Researcher: The target is a DUF458 domain-containing protein from Bacillaceae, and the sequence may cover just one domain of it. The site is made up of helices, strands and neighbouring loops, and the design is a 73-residue minibinder.

Target sequence: MYCYKKEVIYVNKDQYRFYNVSERNMSFDQVVDRLYHFVKSDPNKQYRLSIGTDSQVHSNGTKFITALHLHRVGNGAWGCLHTCWHHKKIRNLKEKIFLETMYSQEIAFLLSPFHLEKIFSPLHENANSNNFSFEIHLDIGTVGLTKEFIQEMTSKVSAMGIIPKIKPDSYTAFSYANKFTK

Starting design: MSKELLEFYKKVLKEHEEYEKELKRLAEAAEKAKDKKERKRLVKKDFKLKIEFFAKSIQWVAEMLKLERKERQ

Backbone model:
């Protein structure tokens, strides 16, 4: 059964646990706190928050790993992972990409306007309109999109939203997740 | 790709363009601000616009997934 049945708008943050090399079993509230402190530690920098999901087929199912990654442009990063196991081996590429997108959307939905205001509030004092951006990294640019739509996307500056980034430009969350899947 | 899904993507792209125009307008206004207080007010407007657009973008991803599911056999 896919998580899609949960009506993609509704998610329960208490069901999610996150980890990285330094900490295990973080609640979502702890993740928000860590992101806030990372921004607060150097509020004069530009920040890029990204979310993406990668998957691997194993003998007992398919492992989906979602990364939440905060890049301080020019000076490091902080990130964490959430893992979800699907009982079936998902080998169909279109279905794999669909599920990866769904898991990324679920994690992104946890970030309410309240959470985003908290995380990035230290940047208010810098009076710079480009201090932060958000990205959801989706590998849907090769599925169901026309060449004309892709060309239109490449002619625009996009830091946010549903407009998918085309590989390899969408590598950050995938690369972070991949480091932890081995 | 269905015509419904293509029209959805066109709608999203158009709204993203309008969002970028408003961000540019706020940035230019903040650069021309008379004093620090007005500049801070405009930067707060920019901040809230980004957050609100992100929340809208998440809802659009959810709708995209629903449309993609309808197209699957």
């Amino acid at each position: 059964m896919y998580c899609y049945k949960k009506e993609v708008i509704y998610v329960n943050k208490d069901q999610y646990r996150f980890y990285n090399v330094s900490e295990r079993n973080m609640s979502f509230d702890q993740v928000v706190d860590r992101l806030y402190h990372f921004v607060k530690s150097d509020p004069n920098k530009q920040y890029r928050l990204s979310i993406g999901t990668d998957s691997q087929v194993h003998s007992n199912g398919t492992k989906f790993i979602t990364a939440l990654h905060l890049h301080r442009v020019g000076n490091g990063a902080w990130g964490c992972l959430h893992t979800c196991w699907h009982h079936k081996k998902i080998r169909n590429l279109k279905e794999k990409i669909f599920l990866e997108t769904m898991y990324s959307q679920e994690i992104a939905f946890l970030l309410s306007p309240f959470h985003l205001e908290k995380i990035f509030s230290p940047l208010h004092e810098n009076a710079n309109s480009n201090n932060f951006s958000f990205e959801i990294h989706l590998d849907i640019g090769t599925v169901g999109l026309t060449k004309e739509f892709i060309q239109e996307m490449t002619s625009k500056v996009s830091a946010m939203g549903i407009i998918p980034k085309i590989k390899p430009d969408s590598y950050t969350a995938f690369s972070y997740a991949n480091k932890f899947t081995k | 790709m269905s015509k419904e899904l293509l029209e959805f993507y066109k709608k999203v792209l158009k709204e993203h363009e309008e969002y970028e125009k408003e961000l540019k307008r706020l940035a230019e206004a903040a650069e021309k601000a008379k004093d620090k207080k007005e500049r801070k007010r405009l930067v707060k407007k920019d901040f809230k616009l980004k957050i609100e657009f992100f929340a809208k973008s998440i809802q659009w991803v959810a709708e995209m997934l629903k449309l993609e599911r309808k197209e699957r056999q």

How does the binder sit?

Modeller: Its second helix runs along the site from the target's Ala127 to Phe98, while its first lies against the target's Phe149 and Lys156. All structures and binding changes here are computed predictions, with nothing measured at the bench. Each trial mutates the best design so far and is compared with it.

Researcher: The binder's Ala55, in the second helix, just grazes the target's Pro113. Would you expect A55Y to loosen the binder's hold?

Modeller: Yes, the predicted hold loosens, so alanine stays. The tyrosine does rest against Pro113, and that contact doesn't explain the loss. The ring may simply be too bulky here.

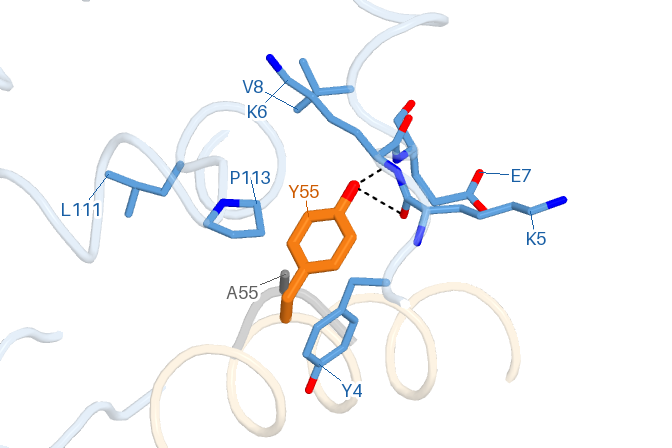
A55Y beside the target's Leu111 and Pro113, with the old side chain gray, the new one orange and target residues blue, as in all close-ups. Dashes in these pictures mark polar contacts in a single prediction; some don't hold up in repeat predictions, and the text doesn't count them.

Researcher: Further along, the binder's Leu65 sits against the target's Phe98, Thr101 and Met102. Does L65F reduce affinity?

Modeller: Yes, it reduces the predicted affinity, and leucine is kept. Phenylalanine retains Phe98 and Thr101 but trades Met102 for Gln105, and the binder shifts. Distant contacts go too, including the hydrogen bond from the binder's Lys50 to the backbone of the target's Phe132. A rigid ring probably fits this patch poorly enough to displace the helix.

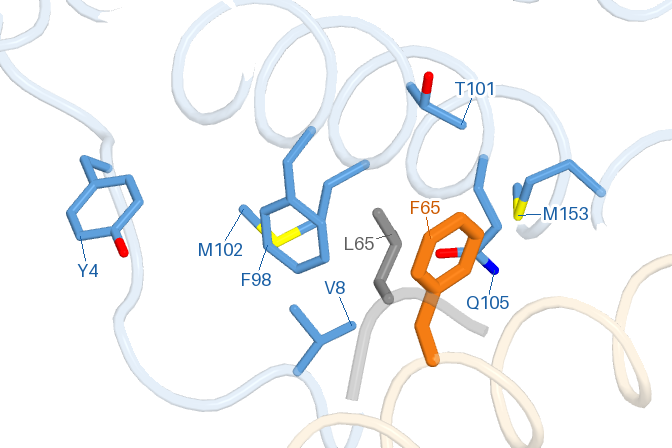
L65F with the target's Phe98, Thr101, Met102 and Gln105.

Researcher: The binder's Ser57 makes only glancing contact with the target's Ile162. Does S57N favour binding or disfavour it?

Modeller: Neither, the prediction suggests, so serine remains. Asparagine brushes the target's Met160 and Gly161 instead. One small polar side chain replaces another, and neither seems to engage much.

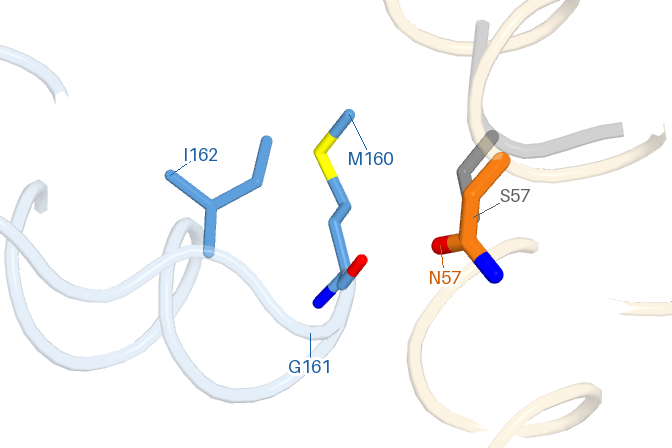
S57N near the target's Met160, Gly161 and Ile162.

Researcher: The binder's Ile58 lies against the target's Gln105, Ala108 and Phe109. Could you help me understand how I58V affects recognition?

Modeller: Predicted recognition improves, and I58V is carried forward. Valine keeps the same partners, and its backbone now hydrogen-bonds to Gln105. It is still branched and hydrophobic but one carbon smaller, which may let the helix settle closer to the target.

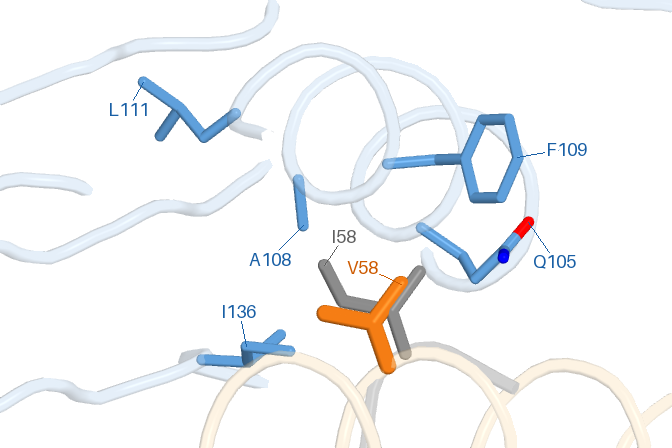
I58V with the target's Gln105, Ala108 and Phe109.

Researcher: In that design, the binder's Lys48 forms a salt bridge with the target's Glu117. For K48P, which way does binding move?

Modeller: There is no clear predicted change, and lysine stays. Proline has no lasting contact with the target, and other contacts reshuffle; the binder's Lys44, for example, now meets the target's His124. The salt bridge appears dispensable, perhaps because water competes for it. Proline usually strains a helix, though, so I would be cautious about this tolerance.

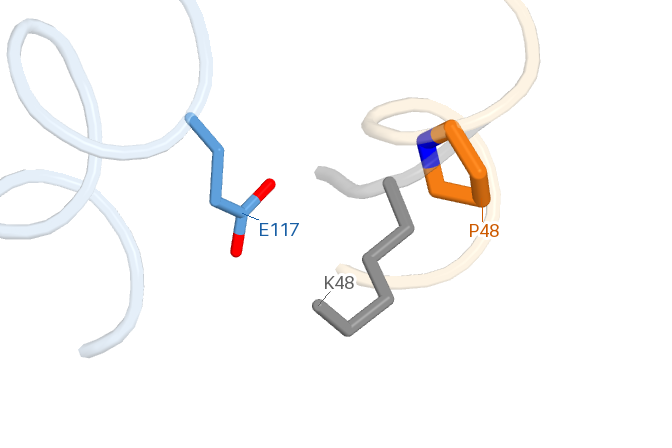
K48P beside the target's Glu117.

Researcher: The binder's Ile51 nestles among the target's Pro113, Leu116, Glu117 and Phe132. Would you expect I51M to loosen the hold?

Modeller: Yes, the modelled hold is looser, so isoleucine is retained. Methionine no longer reaches Phe132, though it keeps the others and the binder's Phe47 picks up the target's Leu116. Both side chains are hydrophobic, so shape probably matters: compact, branched isoleucine may fill this spot better than a flexible chain.

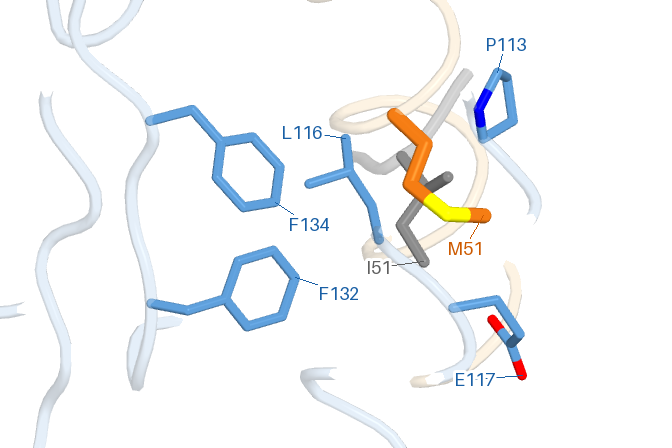
I51M among the target's Pro113, Leu116, Glu117 and Phe132.

Researcher: On the first helix, the binder's Val12 leans on the target's Met160. Does V12A reduce affinity?

Modeller: No, it leaves predicted affinity about as it is, and isn't adopted. Alanine hardly reaches Met160. Elsewhere, the binder's Phe54 gains the target's Leu111, while its Ile51 loses the target's Phe132. Either valine contributes little or these changes offset one another.

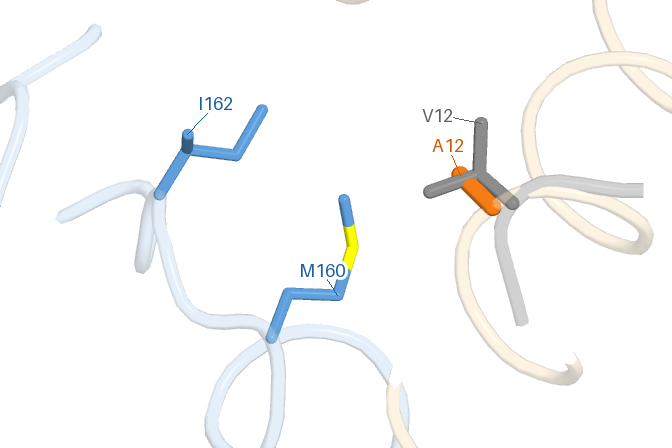
V12A near the target's Met160 and Ile162.

Researcher: Back to the binder's Ile51, against the target's Pro113, Leu116, Glu117 and Phe132. Does I51E favour binding or disfavour it?

Modeller: It strongly disfavours predicted binding and is dropped. The binder can't be placed reliably, so there are no new contacts to describe. A carboxylate would probably lose its surrounding water among hydrophobic residues and be repelled by Glu117 as well. Together with methionine, this suggests that both shape and nonpolar character matter here.

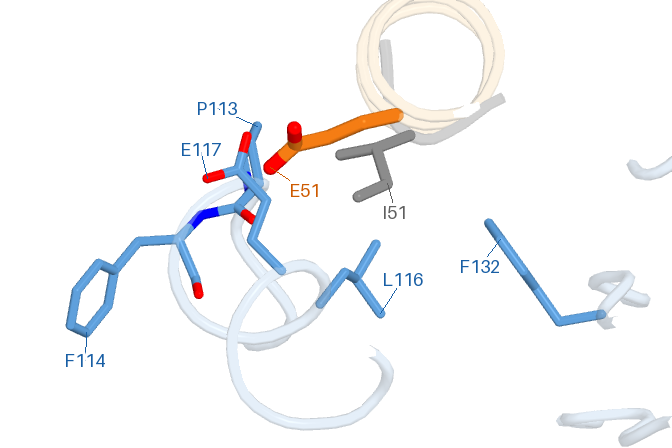
I51E laid onto the earlier design's pose, with the target's Pro113, Leu116, Glu117 and Phe132.

Researcher: The binder's Leu65 still touches the target's Phe98, Thr101 and Met102. What does L65Y do to recognition?

Modeller: Predicted recognition suffers badly, so leucine stays again. Tyrosine touches Phe98 and Thr101 but, like phenylalanine, loses Met102. Both rings seem ill suited to this space, and the hydroxyl may make matters worse by adding length and a polar group that needs a partner.

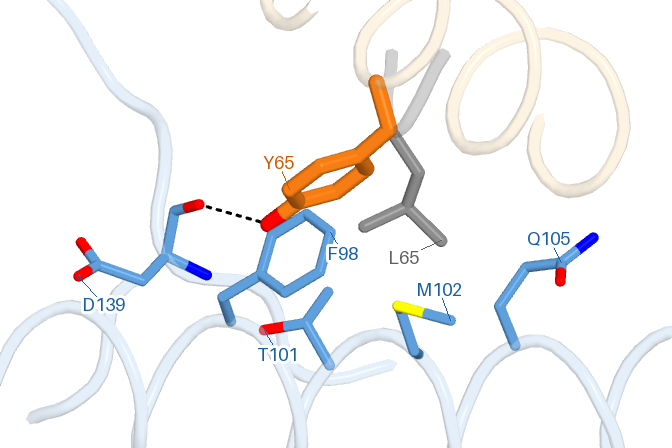
L65Y with the target's Phe98, Thr101 and Met102.

Researcher: The binder's Phe47 rests on the target's Glu117, Phe120, His124 and Phe132. For F47I, what is the direction of any change?

Modeller: Upward: predicted binding improves, and F47I joins I58V in the best design so far. Isoleucine keeps His124 and Phe132 and exchanges Glu117 and Phe120 for Leu123 and Asn131. The binder's Lys44 gains the target's His124 and its Phe54 the target's Leu111, while its Val43 leaves the target's Ala127. A smaller, branched side chain may tuck in better between the target's helix and loop.

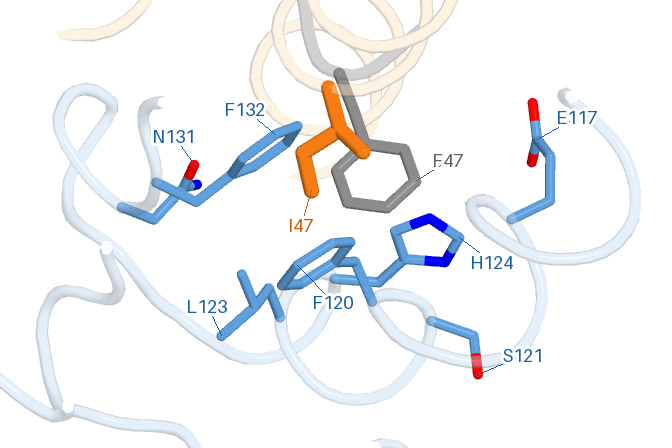
F47I with the target's Glu117, Phe120, Leu123, His124, Asn131 and Phe132.

Researcher: The binder's Lys14, in the first helix, has no consistent contact with the target. Would you expect K14R to loosen the hold?

Modeller: No, the predicted hold is essentially unchanged, and lysine remains. Arginine keeps the charge and doesn't engage the target either. Some contacts elsewhere lapse at no evident cost, including a salt bridge between the binder's Glu17 and the target's Lys156.

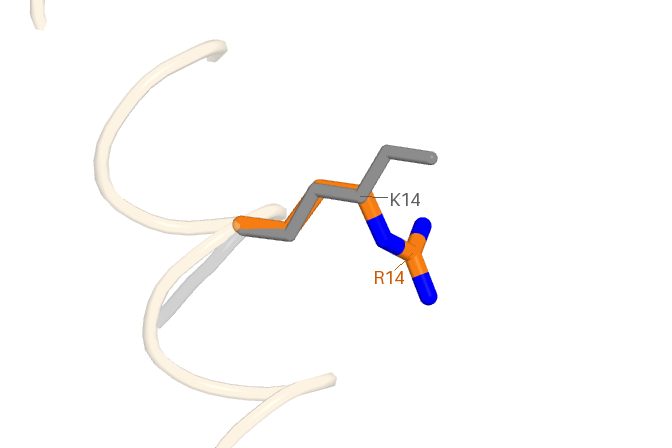
K14R, with no target residue close enough to be drawn.

Researcher: The binder's Val61 fits against the target's Gln105 and Leu138. Does V61E reduce affinity?

Modeller: Yes, predicted affinity falls sharply, so valine is kept. Glutamate touches the target's Ile140 instead, and the binder moves. Its Lys50 gains a hydrogen bond to the backbone of the target's Phe134, but its Met1 and Leu6 leave the target's Leu145 and Phe149. A longer, charged side chain probably can't sit comfortably on this largely nonpolar surface.

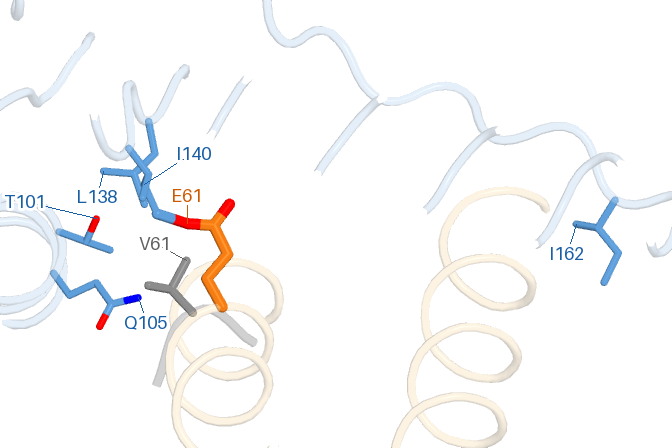
V61E with the target's Gln105, Leu138 and Ile140.

Researcher: Next door, the binder's Ala62 touches the target's Gln105. Does A62L favour binding or disfavour it?

Modeller: It heavily disfavours binding in the prediction, and alanine stays. Leucine reaches the target's Ile9 and Phe109, but the binder is repositioned and its first helix changes partners, giving up the target's Leu145 and Phe149. My inference is that the helices meet closely here, so extra bulk acts as a wedge.

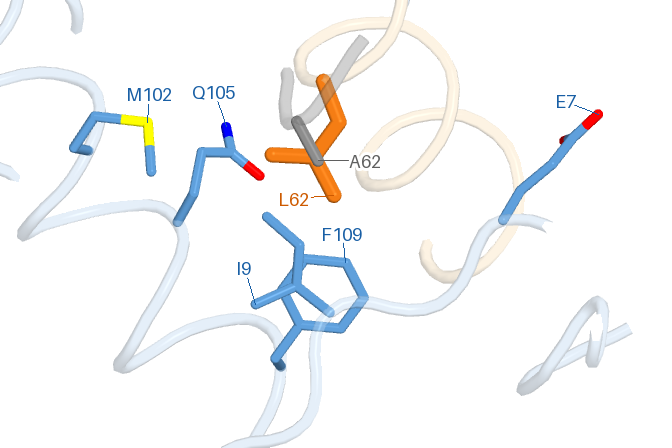
A62L with the target's Ile9, Gln105 and Phe109.

Researcher: The binder's Gln59 makes no sustained contact with the target. How does Q59N affect recognition?

Modeller: Predicted recognition looks much the same, so glutamine remains. Asparagine skims the target's Phe109. The backbone hydrogen bond from the binder's Val58 to the target's Gln105, absent from the best design so far, reappears without clear benefit. That bond alone may therefore not explain the earlier gain from valine.

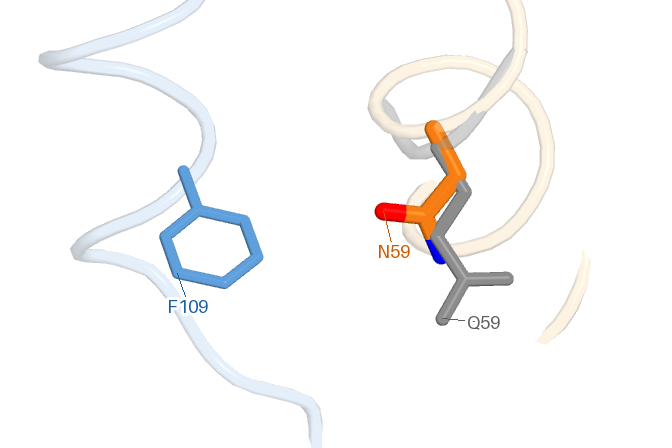
Q59N near the target's Phe109.

Researcher: The binder's Glu68 lies on the target's Phe98. For E68I, which way does binding go?

Modeller: No direction emerges from the prediction, and glutamate stays. Isoleucine keeps Phe98 and adds the target's Ile140, while the binder's Val61 gains the target's Ile162. The extra hydrophobic contact brings no clear reward, perhaps because this end of the helix is partly exposed to water.

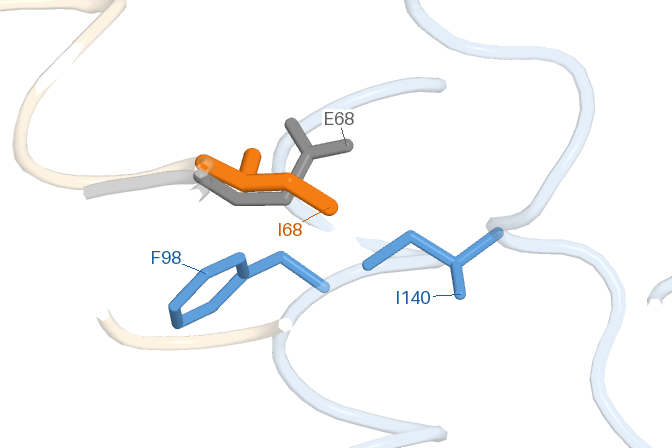
E68I with the target's Phe98 and Ile140.

Researcher: The binder's Phe53 contacts the target's Phe134 and Met160. Would you expect F53W to loosen the hold?

Modeller: No, the computed hold is about the same, and phenylalanine is retained. Tryptophan keeps Phe134 but loses Met160, and the salt bridge from the binder's Glu17 to the target's Lys156 disappears again. There seems to be room for either ring.

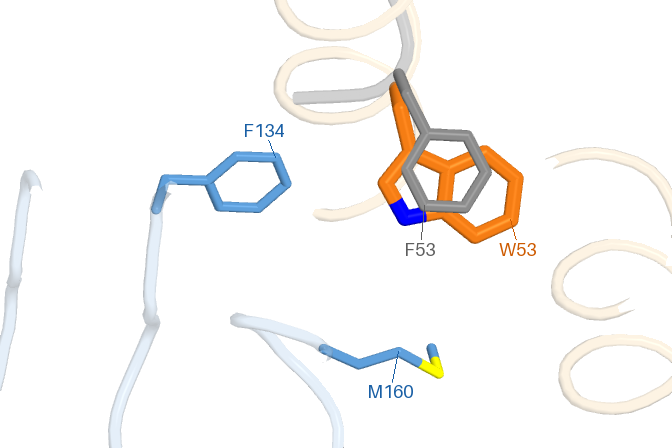
F53W with the target's Phe134 and Met160.

Researcher: The binder's His16 sits against the target's Ala159 and Met160. Does H16D reduce affinity?

Modeller: No, predicted affinity stays about level, and the mutation isn't kept. Aspartate forms no stable contact, even with the target's Lys156 nearby, and the binder's Leu6 loses the target's Phe149. The histidine probably contributes little.

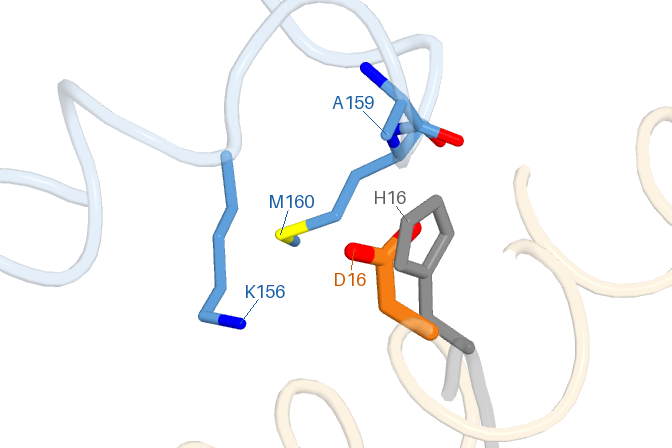
H16D near the target's Lys156, Ala159 and Met160.

Researcher: Starting again from the binder's His16, on the target's Ala159 and Met160, does H16N favour binding or disfavour it?

Modeller: Neither, as predicted here, so histidine stays. Asparagine only brushes the target's Lys156 and Val157, and the binder's Ile47 loses the target's Asn131. With charged and neutral replacements both tolerated, this position looks peripheral.

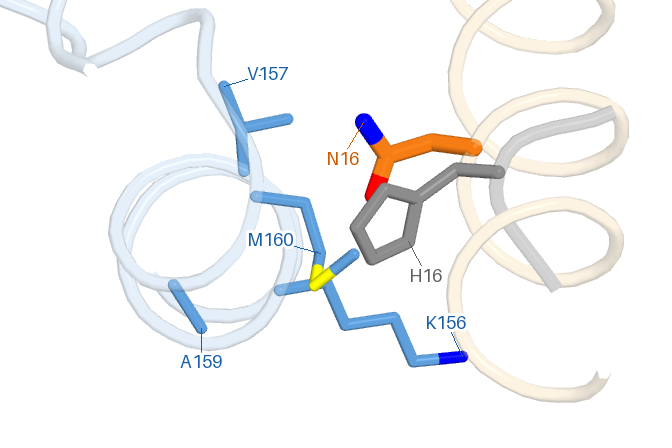
H16N near the target's Lys156, Val157, Ala159 and Met160.

Researcher: Which design is best overall?

Modeller: The one carrying F47I+I58V. It is predicted to bind far better than the start, and its modelled interface is a confident one.

Final design: MSKELLEFYKKVLKEHEEYEKELKRLAEAAEKAKDKKERKRLVKKDIKLKIEFFAKSVQWVAEMLKLERKERQ

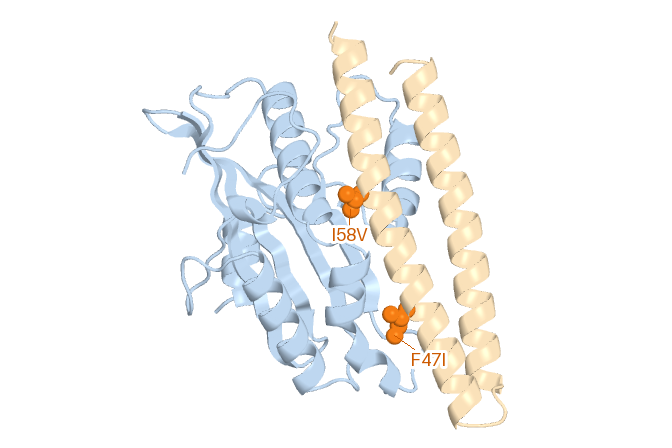
The whole final complex, with the target pale blue, the binder pale orange and the side chains that differ from the start as orange spheres.

Researcher: So what does this target want from a binder?

Modeller: The predictions favour a closely fitting hydrophobic stripe along the second helix. That means isoleucine at binder position 47, by the target's Leu123, His124 and Phe132, and isoleucine at 51, by the target's Pro113 and Leu116. They favour valine at 58 and 61 and alanine at 62, all around the target's Gln105, then leucine at 65 on the target's Phe98, Thr101 and Met102. The binder's Phe54 and the hydrogen bonds from its Lys50 to the target's backbone also belong to the modelled interface, though no trial mutates either residue.

Binder positions 12, 14, 16, 48, 53, 57, 59 and 68 tolerate the replacements tried, without predicted gain. The predictions argue against negative charge at 51 or 61, methionine at 51, aromatic rings at 55 or 65, and extra bulk at 62. Along this stripe, they favour compact nonpolar side chains that fit over larger ones that reach further.